The starting design is a nanobody modelled against a phage related protein from Bartonella bovis, possibly a single domain of it. All three CDR loops meet the target, across a surface of helices, strands and connecting loops.

Target sequence: MSNVIPWIRFYLDDWASGTGGMTPEQRGIYIMLLICMYDKKSPVKEDFKTLARVCNCTEKKLATVVDYLIKNDKLVQTNEGLWNLRVEEELKEAAFIQEQEENYGN

Starting nanobody: QVQLVESGGGSAQPGGSLRLSCAVSGSISSSHALGWFRQAPGKQRELVARILSYDDSTNYADSVKGRFTISRDNGWNTVYLQSNSLKPEDSAVYYCNVRQASRNSFDTENYWGQGTQVTVSS

Here is the predicted structure of the unmutated complex.
Amino acid sequence: MSNVIPWIRFYLDDWASGTGGMTPEQRGIYIMLLICMYDKKSPVKEDFKTLARVCNCTEKKLATVVDYLIKNDKLVQTNEGLWNLRVEEELKEAAFIQEQEENYGN
Amino acid sequence: QVQLVESGGGSAQPGGSLRLSCAVSGSISSSHALGWFRQAPGKQRELVARILSYDDSTNYADSVKGRFTISRDNGWNTVYLQSNSLKPEDSAVYYCNVRQASRNSFDTENYWGQGTQVTVSS
């Protein structure tokens, strides 16, 4: 990725409010899963062995936290794996902005 | 905003069927989930069925799997719940729900209809 600095918009008050009931471990796993979705630009497969390694936790802990996140509407399950509606919207918005820049550049 | 209007509720006999409909109006995000929740007296509102805009994947409560089917029209203007093999335990107020990404929030927005009563006698 030599010509792109990867970053995302991060809404501080909304993050603090939306995760206010979470433990630090739940928050940490949540943000790492979101990062995986942004990096892949699509849902992440429910491969808990791989995801636990990425999240630096046990598979048992990951499964418990993922269940919590799904039940609390922070994650949704698709046919392709774990997903997030905000990530989807951000990726669509980023793609829309890029399309507009290409059209105006012509 | 989003407005939701449920219809198709009513009374049924055990083993019967009802088809619930929810008319969706207003601006919904292209990144959304449409679903049905229900609430019986004295109980918490629970998810019944959900369909995702991403890939039409569906999620069902264990208590309704194999009996209920969620579907939508092509334009996401209507979501349906086909409720077969009804049991007295299915008696509740059924609510249509839209969950979508908020324009200004890392979290999601929820919109609810007023509900439609389903009563299974016996």
């Amino acid at each position: 990725m030599s010509n792109v600095i990867p970053w995302i918009r991060f809404y501080l008050d909304d993050w603090a409010s939306g995760t206010g009931g979470m433990t630090p471990e739940q928050r940490g796993i949540y943000i790492m899963l979101l990062i995986c979705m942004y990096d892949k630009k699509s849902p992440v497969k429910e491969d808990f062995k791989t995801l636990a390694r990425v999240c630096n936790c046990t598979e048992k802990k990951l499964a418990t936290v993922v269940d919590y996140l799904i039940k609390n509407d922070k994650l949704v399950q698709t046919n392709e794996g774990l997903w997030n509606l905000r990530v989807e919207e951000e990726l669509k918005e980023a793609a829309f902005i890029q399309e507009q820049e290409e059209n105006y550049g012509n | 905003q989003v407005q939701l209007v449920e219809s198709g509720g009513g009374s049924a006999q055990p083993g019967g069927s009802l088809r619930l409909s929810c008319a969706v109006s207003g601006s919904i995000s292209s990144s959304h989930a449409l679903g049905w929740f229900r609430q019986a007296p004295g109980k918490q509102r629970e998810l019944v069925a959900r369909i995702l805009s991403y890939d039409d994947s569906t999620n069902y409560a264990d208590s309704v799997k194999g009996r209920f089917t969620i579907s939508r029209d092509n334009g996401w203007n209507t979501v349906y719940l086909q409720s077969n093999s009804l049991k007295p335990e299915d008696s509740a107020v059924y609510y249509c729900n839209v969950r979508q990404a908020s324009r200004n929030s890392f979290d999601t927005e929820n919109y609810w209809g007023q509900g439609t009563q389903v009563t299974v006698s016996s």

Numbering runs sequentially along each chain, without an antibody scheme. In CDR1, S29, S30 and S31 hydrogen bond to a target helix bearing E88, E89 and K92. CDR2 lies against the target's V76 to E80, while CDR3 reaches its D73, L85, R86 and the region around D14.

Every structure and outcome here is a computational prediction, not a laboratory measurement. Each variant is made from, and compared with, the best design so far, called the parent sequence.

The first variant combines Y to W at position 54, F to K at position 106 and D to E at position 107. Y54 rests on the target's P43, T78, W83 and E88 and hydrogen bonds to E80. F106 contacts target D14, W15, Y30 and L34, and D107 pairs with target K74. This variant is predicted to bind far less strongly than the parent sequence. It has no reliable pose, and no single mutation can be blamed.

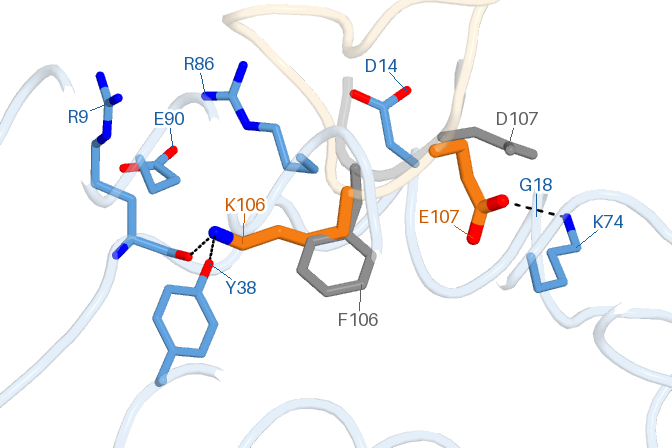
F to K at position 106 and D to E at position 107 near target D14, K74 and R86, with old side chains gray, new ones orange and target residues blue. Here and below, any dashes link polar atoms that lie close in one sampled model; the discussion ignores those that don't recur across predictions.

Next come S to L at position 31, R to K at position 99 and S to R at position 102. S31 hydrogen bonds to target E88, E89 and K92, R99 forms a salt bridge with target D73, and the backbone of S102 bonds to target R86. Predicted affinity falls, and the pose is uncertain. Leucine cannot reproduce serine's side-chain hydrogen bonds, but that is only one possible cause.

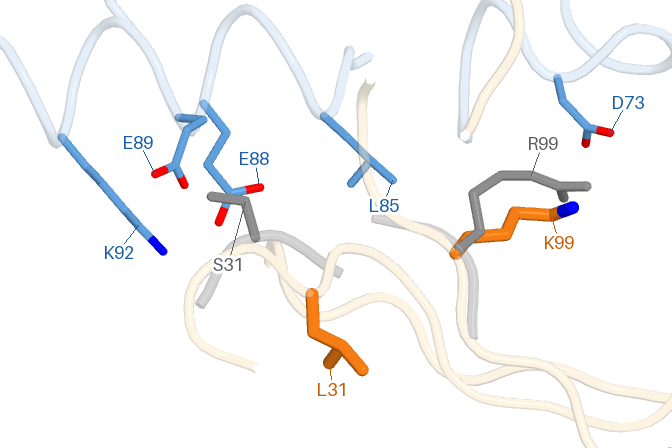
S to L at position 31 and R to K at position 99, overlaid on the parent's pose, near target D73, E88, E89 and K92.

S to K at position 57 replaces a serine that touches target T78 and bonds to the backbone of Q77. In the model, this neither helps nor hurts binding. Lysine gives up the bond but lies against target T78 and N79, and the nanobody's D55 also reaches T78, perhaps an even trade.

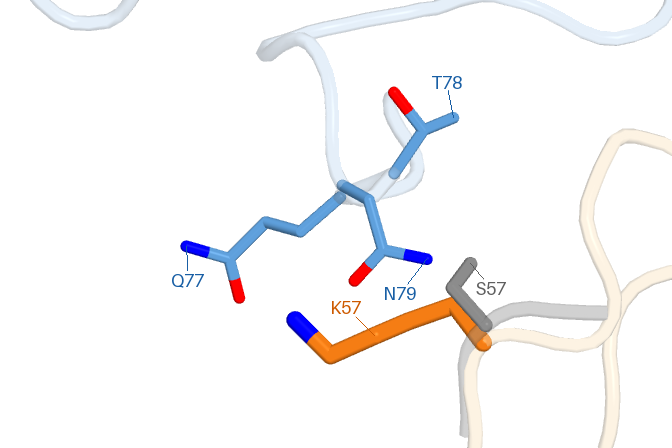
S to K at position 57 beside target Q77, T78 and N79.

F to Y at position 106 adds a hydroxyl to the ring lying against target D14, W15, Y30 and L34. The variant is expected to bind about as strongly as the parent sequence. Tyrosine keeps D14 and W15 and exchanges the others for F10, Y11 and R86, suggesting that the ring has no unique seat.

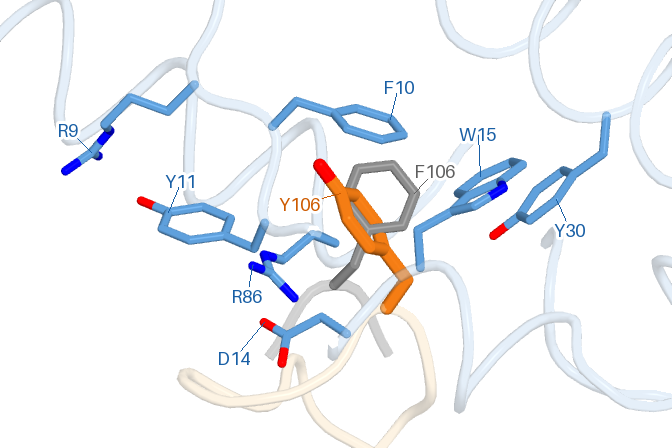
F to Y at position 106 among target F10, Y11, D14, W15 and Y30.

S to R at position 102, now alone, alters a residue whose backbone bonds to target R86. Predicted affinity is essentially unaltered. The bond survives, as a main-chain contact often can when the side chain changes.

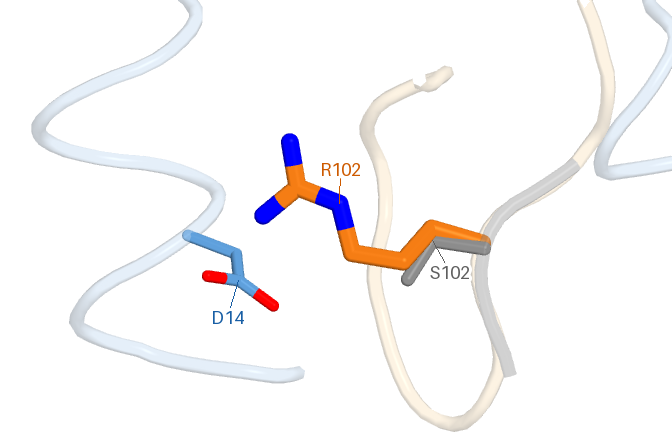
S to R at position 102, with target D14.

S to E at position 102 puts the opposite charge on that same backbone contact. Modelled binding is neither helped nor hurt. Glutamate only grazes target R86, forming no salt bridge despite their complementary charges. A few polar contacts elsewhere lapse without evident cost.

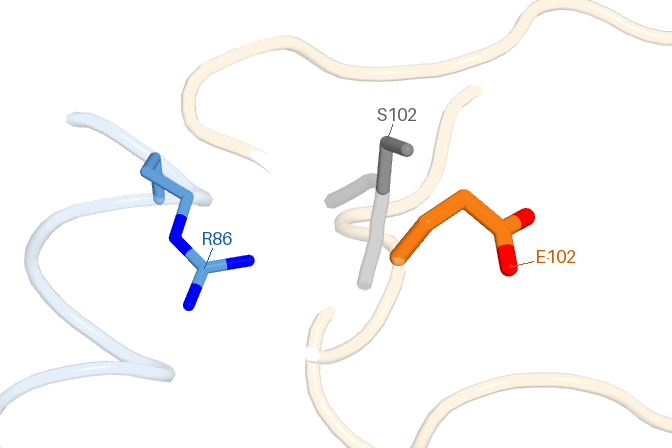
S to E at position 102 near target R86.

R to K at position 99 shortens the side chain paired with target D73. This variant seems, by prediction, to bind about as well as the parent sequence. Lysine keeps the salt bridge and also touches target L85. Since this mutation and arginine at position 102 are each tolerated alone, the earlier triple's loss probably reflects leucine at position 31 or the combination.

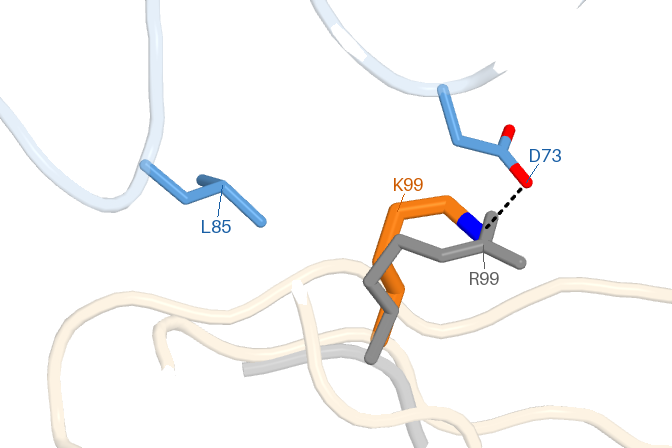
R to K at position 99 beside target D73 and L85.

F to R at position 106 removes the aromatic ring from target D14, W15, Y30 and L34. Predicted affinity improves, and this variant becomes the parent sequence. Arginine lies against target Y11, and other CDR3 contacts shift: R103 gains a salt bridge to target E89, while D107 trades its pairing with target K74 for a backbone bond to R86. The gain may come from this rearrangement, or from placing a positive charge near the target's acidic D13 and D14.

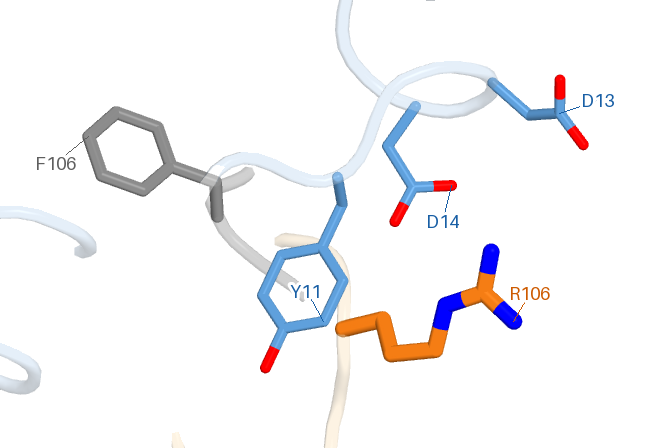
F to R at position 106, with the old binder overlaid on the new pose, near target Y11, D13 and D14.

A to L at position 101 enlarges a small residue nestled against target L85, R86 and E89. The mutation badly hurts computed binding. No dependable pose emerges, so the cause is unclear, though leucine's branched, nonpolar tip may suit these partly charged surroundings poorly.

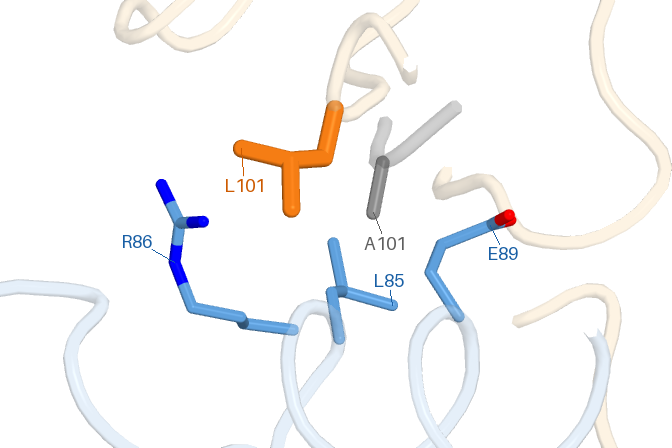
A to L at position 101 beside target L85, R86 and E89.

L to H at position 52 changes a side chain resting on the target's strand residues V76 and T78. The variant is predicted to bind far less strongly than the parent sequence. The model cannot place it with confidence; a polar ring is plausibly a poor match for a patch that accommodates an aliphatic group.

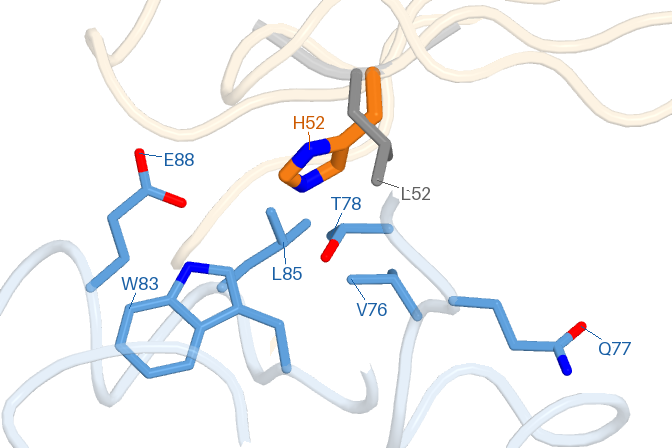
L to H at position 52 near target V76, T78, W83 and L85.

L to I at position 52 moves the branch point of that same side chain over target V76 and T78. Predicted affinity rises, and the mutation joins the parent sequence. Isoleucine contacts only V76, the nanobody's R103 loses its bonds to target E89, and its D55 approaches the like-charged target E80. These contacts do not explain the gain, although β-branched residues often suit strand-like backbones.

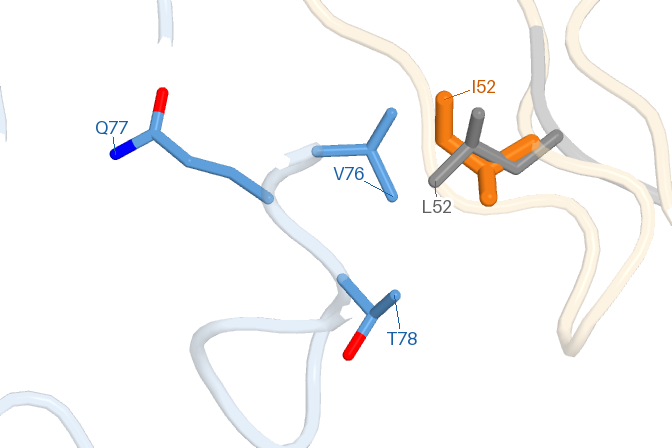
L to I at position 52 beside target V76, Q77 and T78.

S to K at position 57 is tried in this new background, where serine touches target T78 and N79. Here it hurts modelled binding. Lysine keeps both neighbours and the nanobody's D55 gains contacts, but N59 loses its bond to the backbone of target Q77, and S102 its bond to target R86. Those losses may explain why a previously neutral mutation now has a cost.

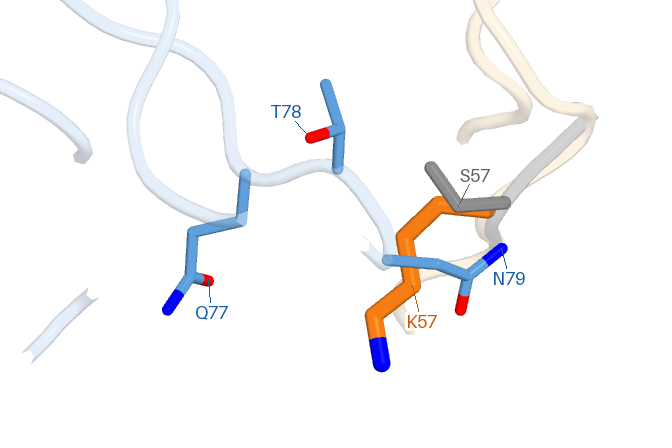
S to K at position 57 with target Q77, T78 and N79.

S to R at position 102 also returns, again at a residue whose backbone bonds to target R86. The variant is expected to bind less strongly than the parent sequence. The bond persists and the other contacts are unchanged, so they offer no explanation.

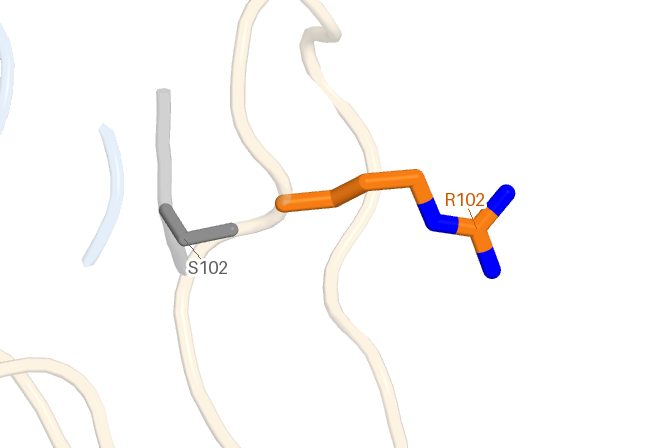
S to R at position 102, with the old binder overlaid on the new pose and no target residue close enough to draw.

Another variant combines S to K at position 57, A to Y at position 101 and N to H at position 110. S57 touches target T78 and N79, A101 touches target L85 and R86, and N110 has no consistent partner. Predicted affinity drops. Tyrosine adds contact with target E89 and a hydrogen bond to R86, and histidine bonds to target D73. However, the nanobody's N59 lets go of target Q77, and its S102 and S105 release target R86. Lysine is a suspect, having hurt this parent alone.

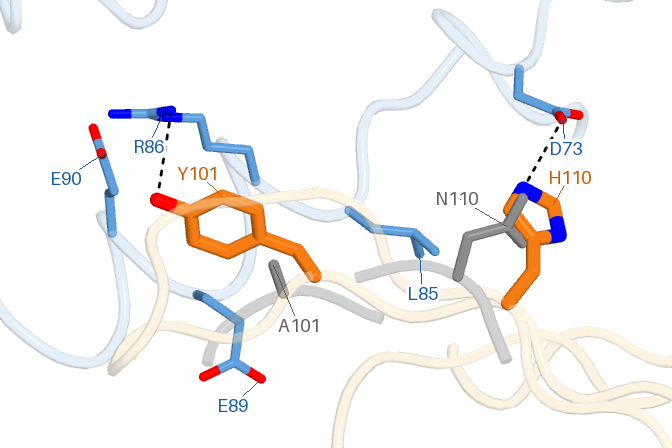
A to Y at position 101 and N to H at position 110 near target D73, L85, R86 and E89.

A to V at position 33, R to L at position 99 and A to Y at position 101 are then made together. A33 only brushes target L85, and A101 touches target L85 and R86. R99 contacts target D73 and bonds to its backbone, but sits near the target's similarly charged K74. Together the mutations help computed binding, and all three enter the parent sequence.

All three new side chains contact target L85. Leucine also stays against D73, and tyrosine reaches E89 and hydrogen bonds to R86. Fuller burial of L85 and relief of repulsion from K74 are plausible reasons, though no mutation can be credited alone. Tyrosine's fit also suggests that bulk alone does not explain the earlier result with leucine at position 101.

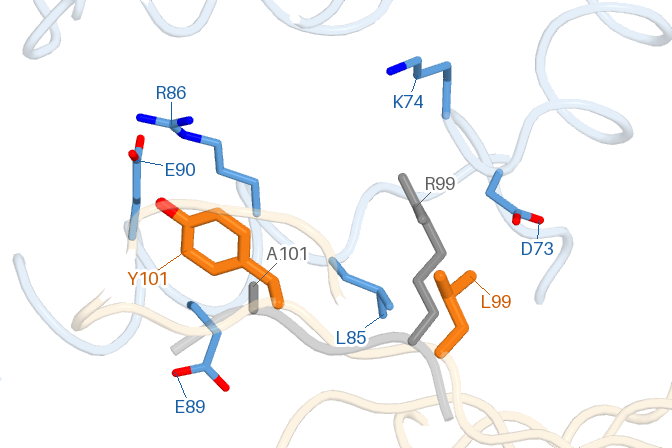
A to Y at position 101 and R to L at position 99 near target D73, K74, L85, R86 and E89.

H to K at position 32 changes a residue that only skims target L85. The variant is predicted to bind about as strongly as the parent sequence, which is retained. Lysine stays just as peripheral, probably leaving it little influence.

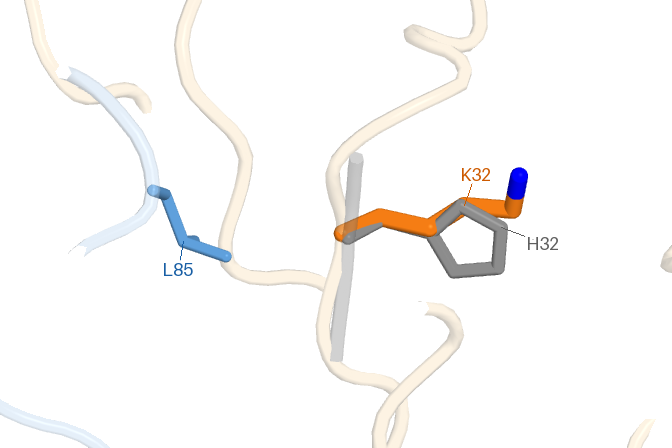
H to K at position 32 near target L85.

The best design overall carries V33, I52, L99, Y101 and R106. It has a confidently modelled interface and is predicted to bind far more strongly than the starting nanobody.

Final nanobody: QVQLVESGGGSAQPGGSLRLSCAVSGSISSSHVLGWFRQAPGKQRELVARIISYDDSTNYADSVKGRFTISRDNGWNTVYLQSNSLKPEDSAVYYCNVLQYSRNSRDTENYWGQGTQVTVSS

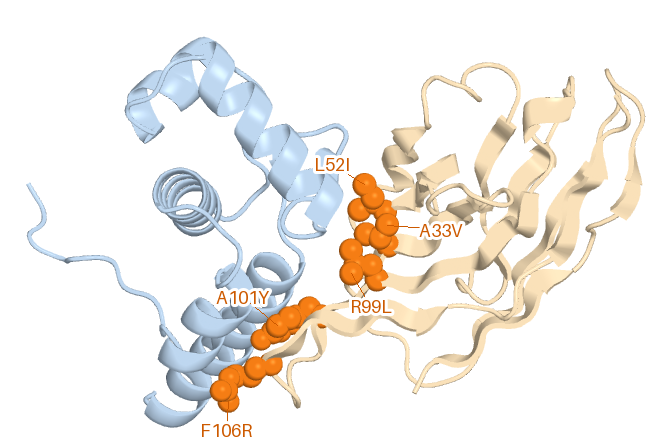
The final complex, with the target pale blue, the nanobody pale orange and side chains that differ from the start as orange spheres.

For this target, the predictions favor a hydrophobic cluster around its L85, ringed by polar contacts. Nanobody V33, L99 and Y101 supply that cluster as a set, with tyrosine also bonding to target R86. Position 52 favors an aliphatic side chain, isoleucine over leucine. At position 106, arginine is preferred to the aromatics tried, and in the final model it lies on target Y11 and forms a salt bridge with D14.

Around these, the favored design keeps serines 29 to 31 bonded along the target's E88, E89 and K92, Y54 against its P43, T78 and W83, R50 paired with its D73, and R103 with its E89, though none is tested alone. The predictions argue most strongly against histidine at position 52 and leucine at position 101. They also discourage lysine at position 57 and arginine at position 102, both neutral at first but costly in a later parent sequence.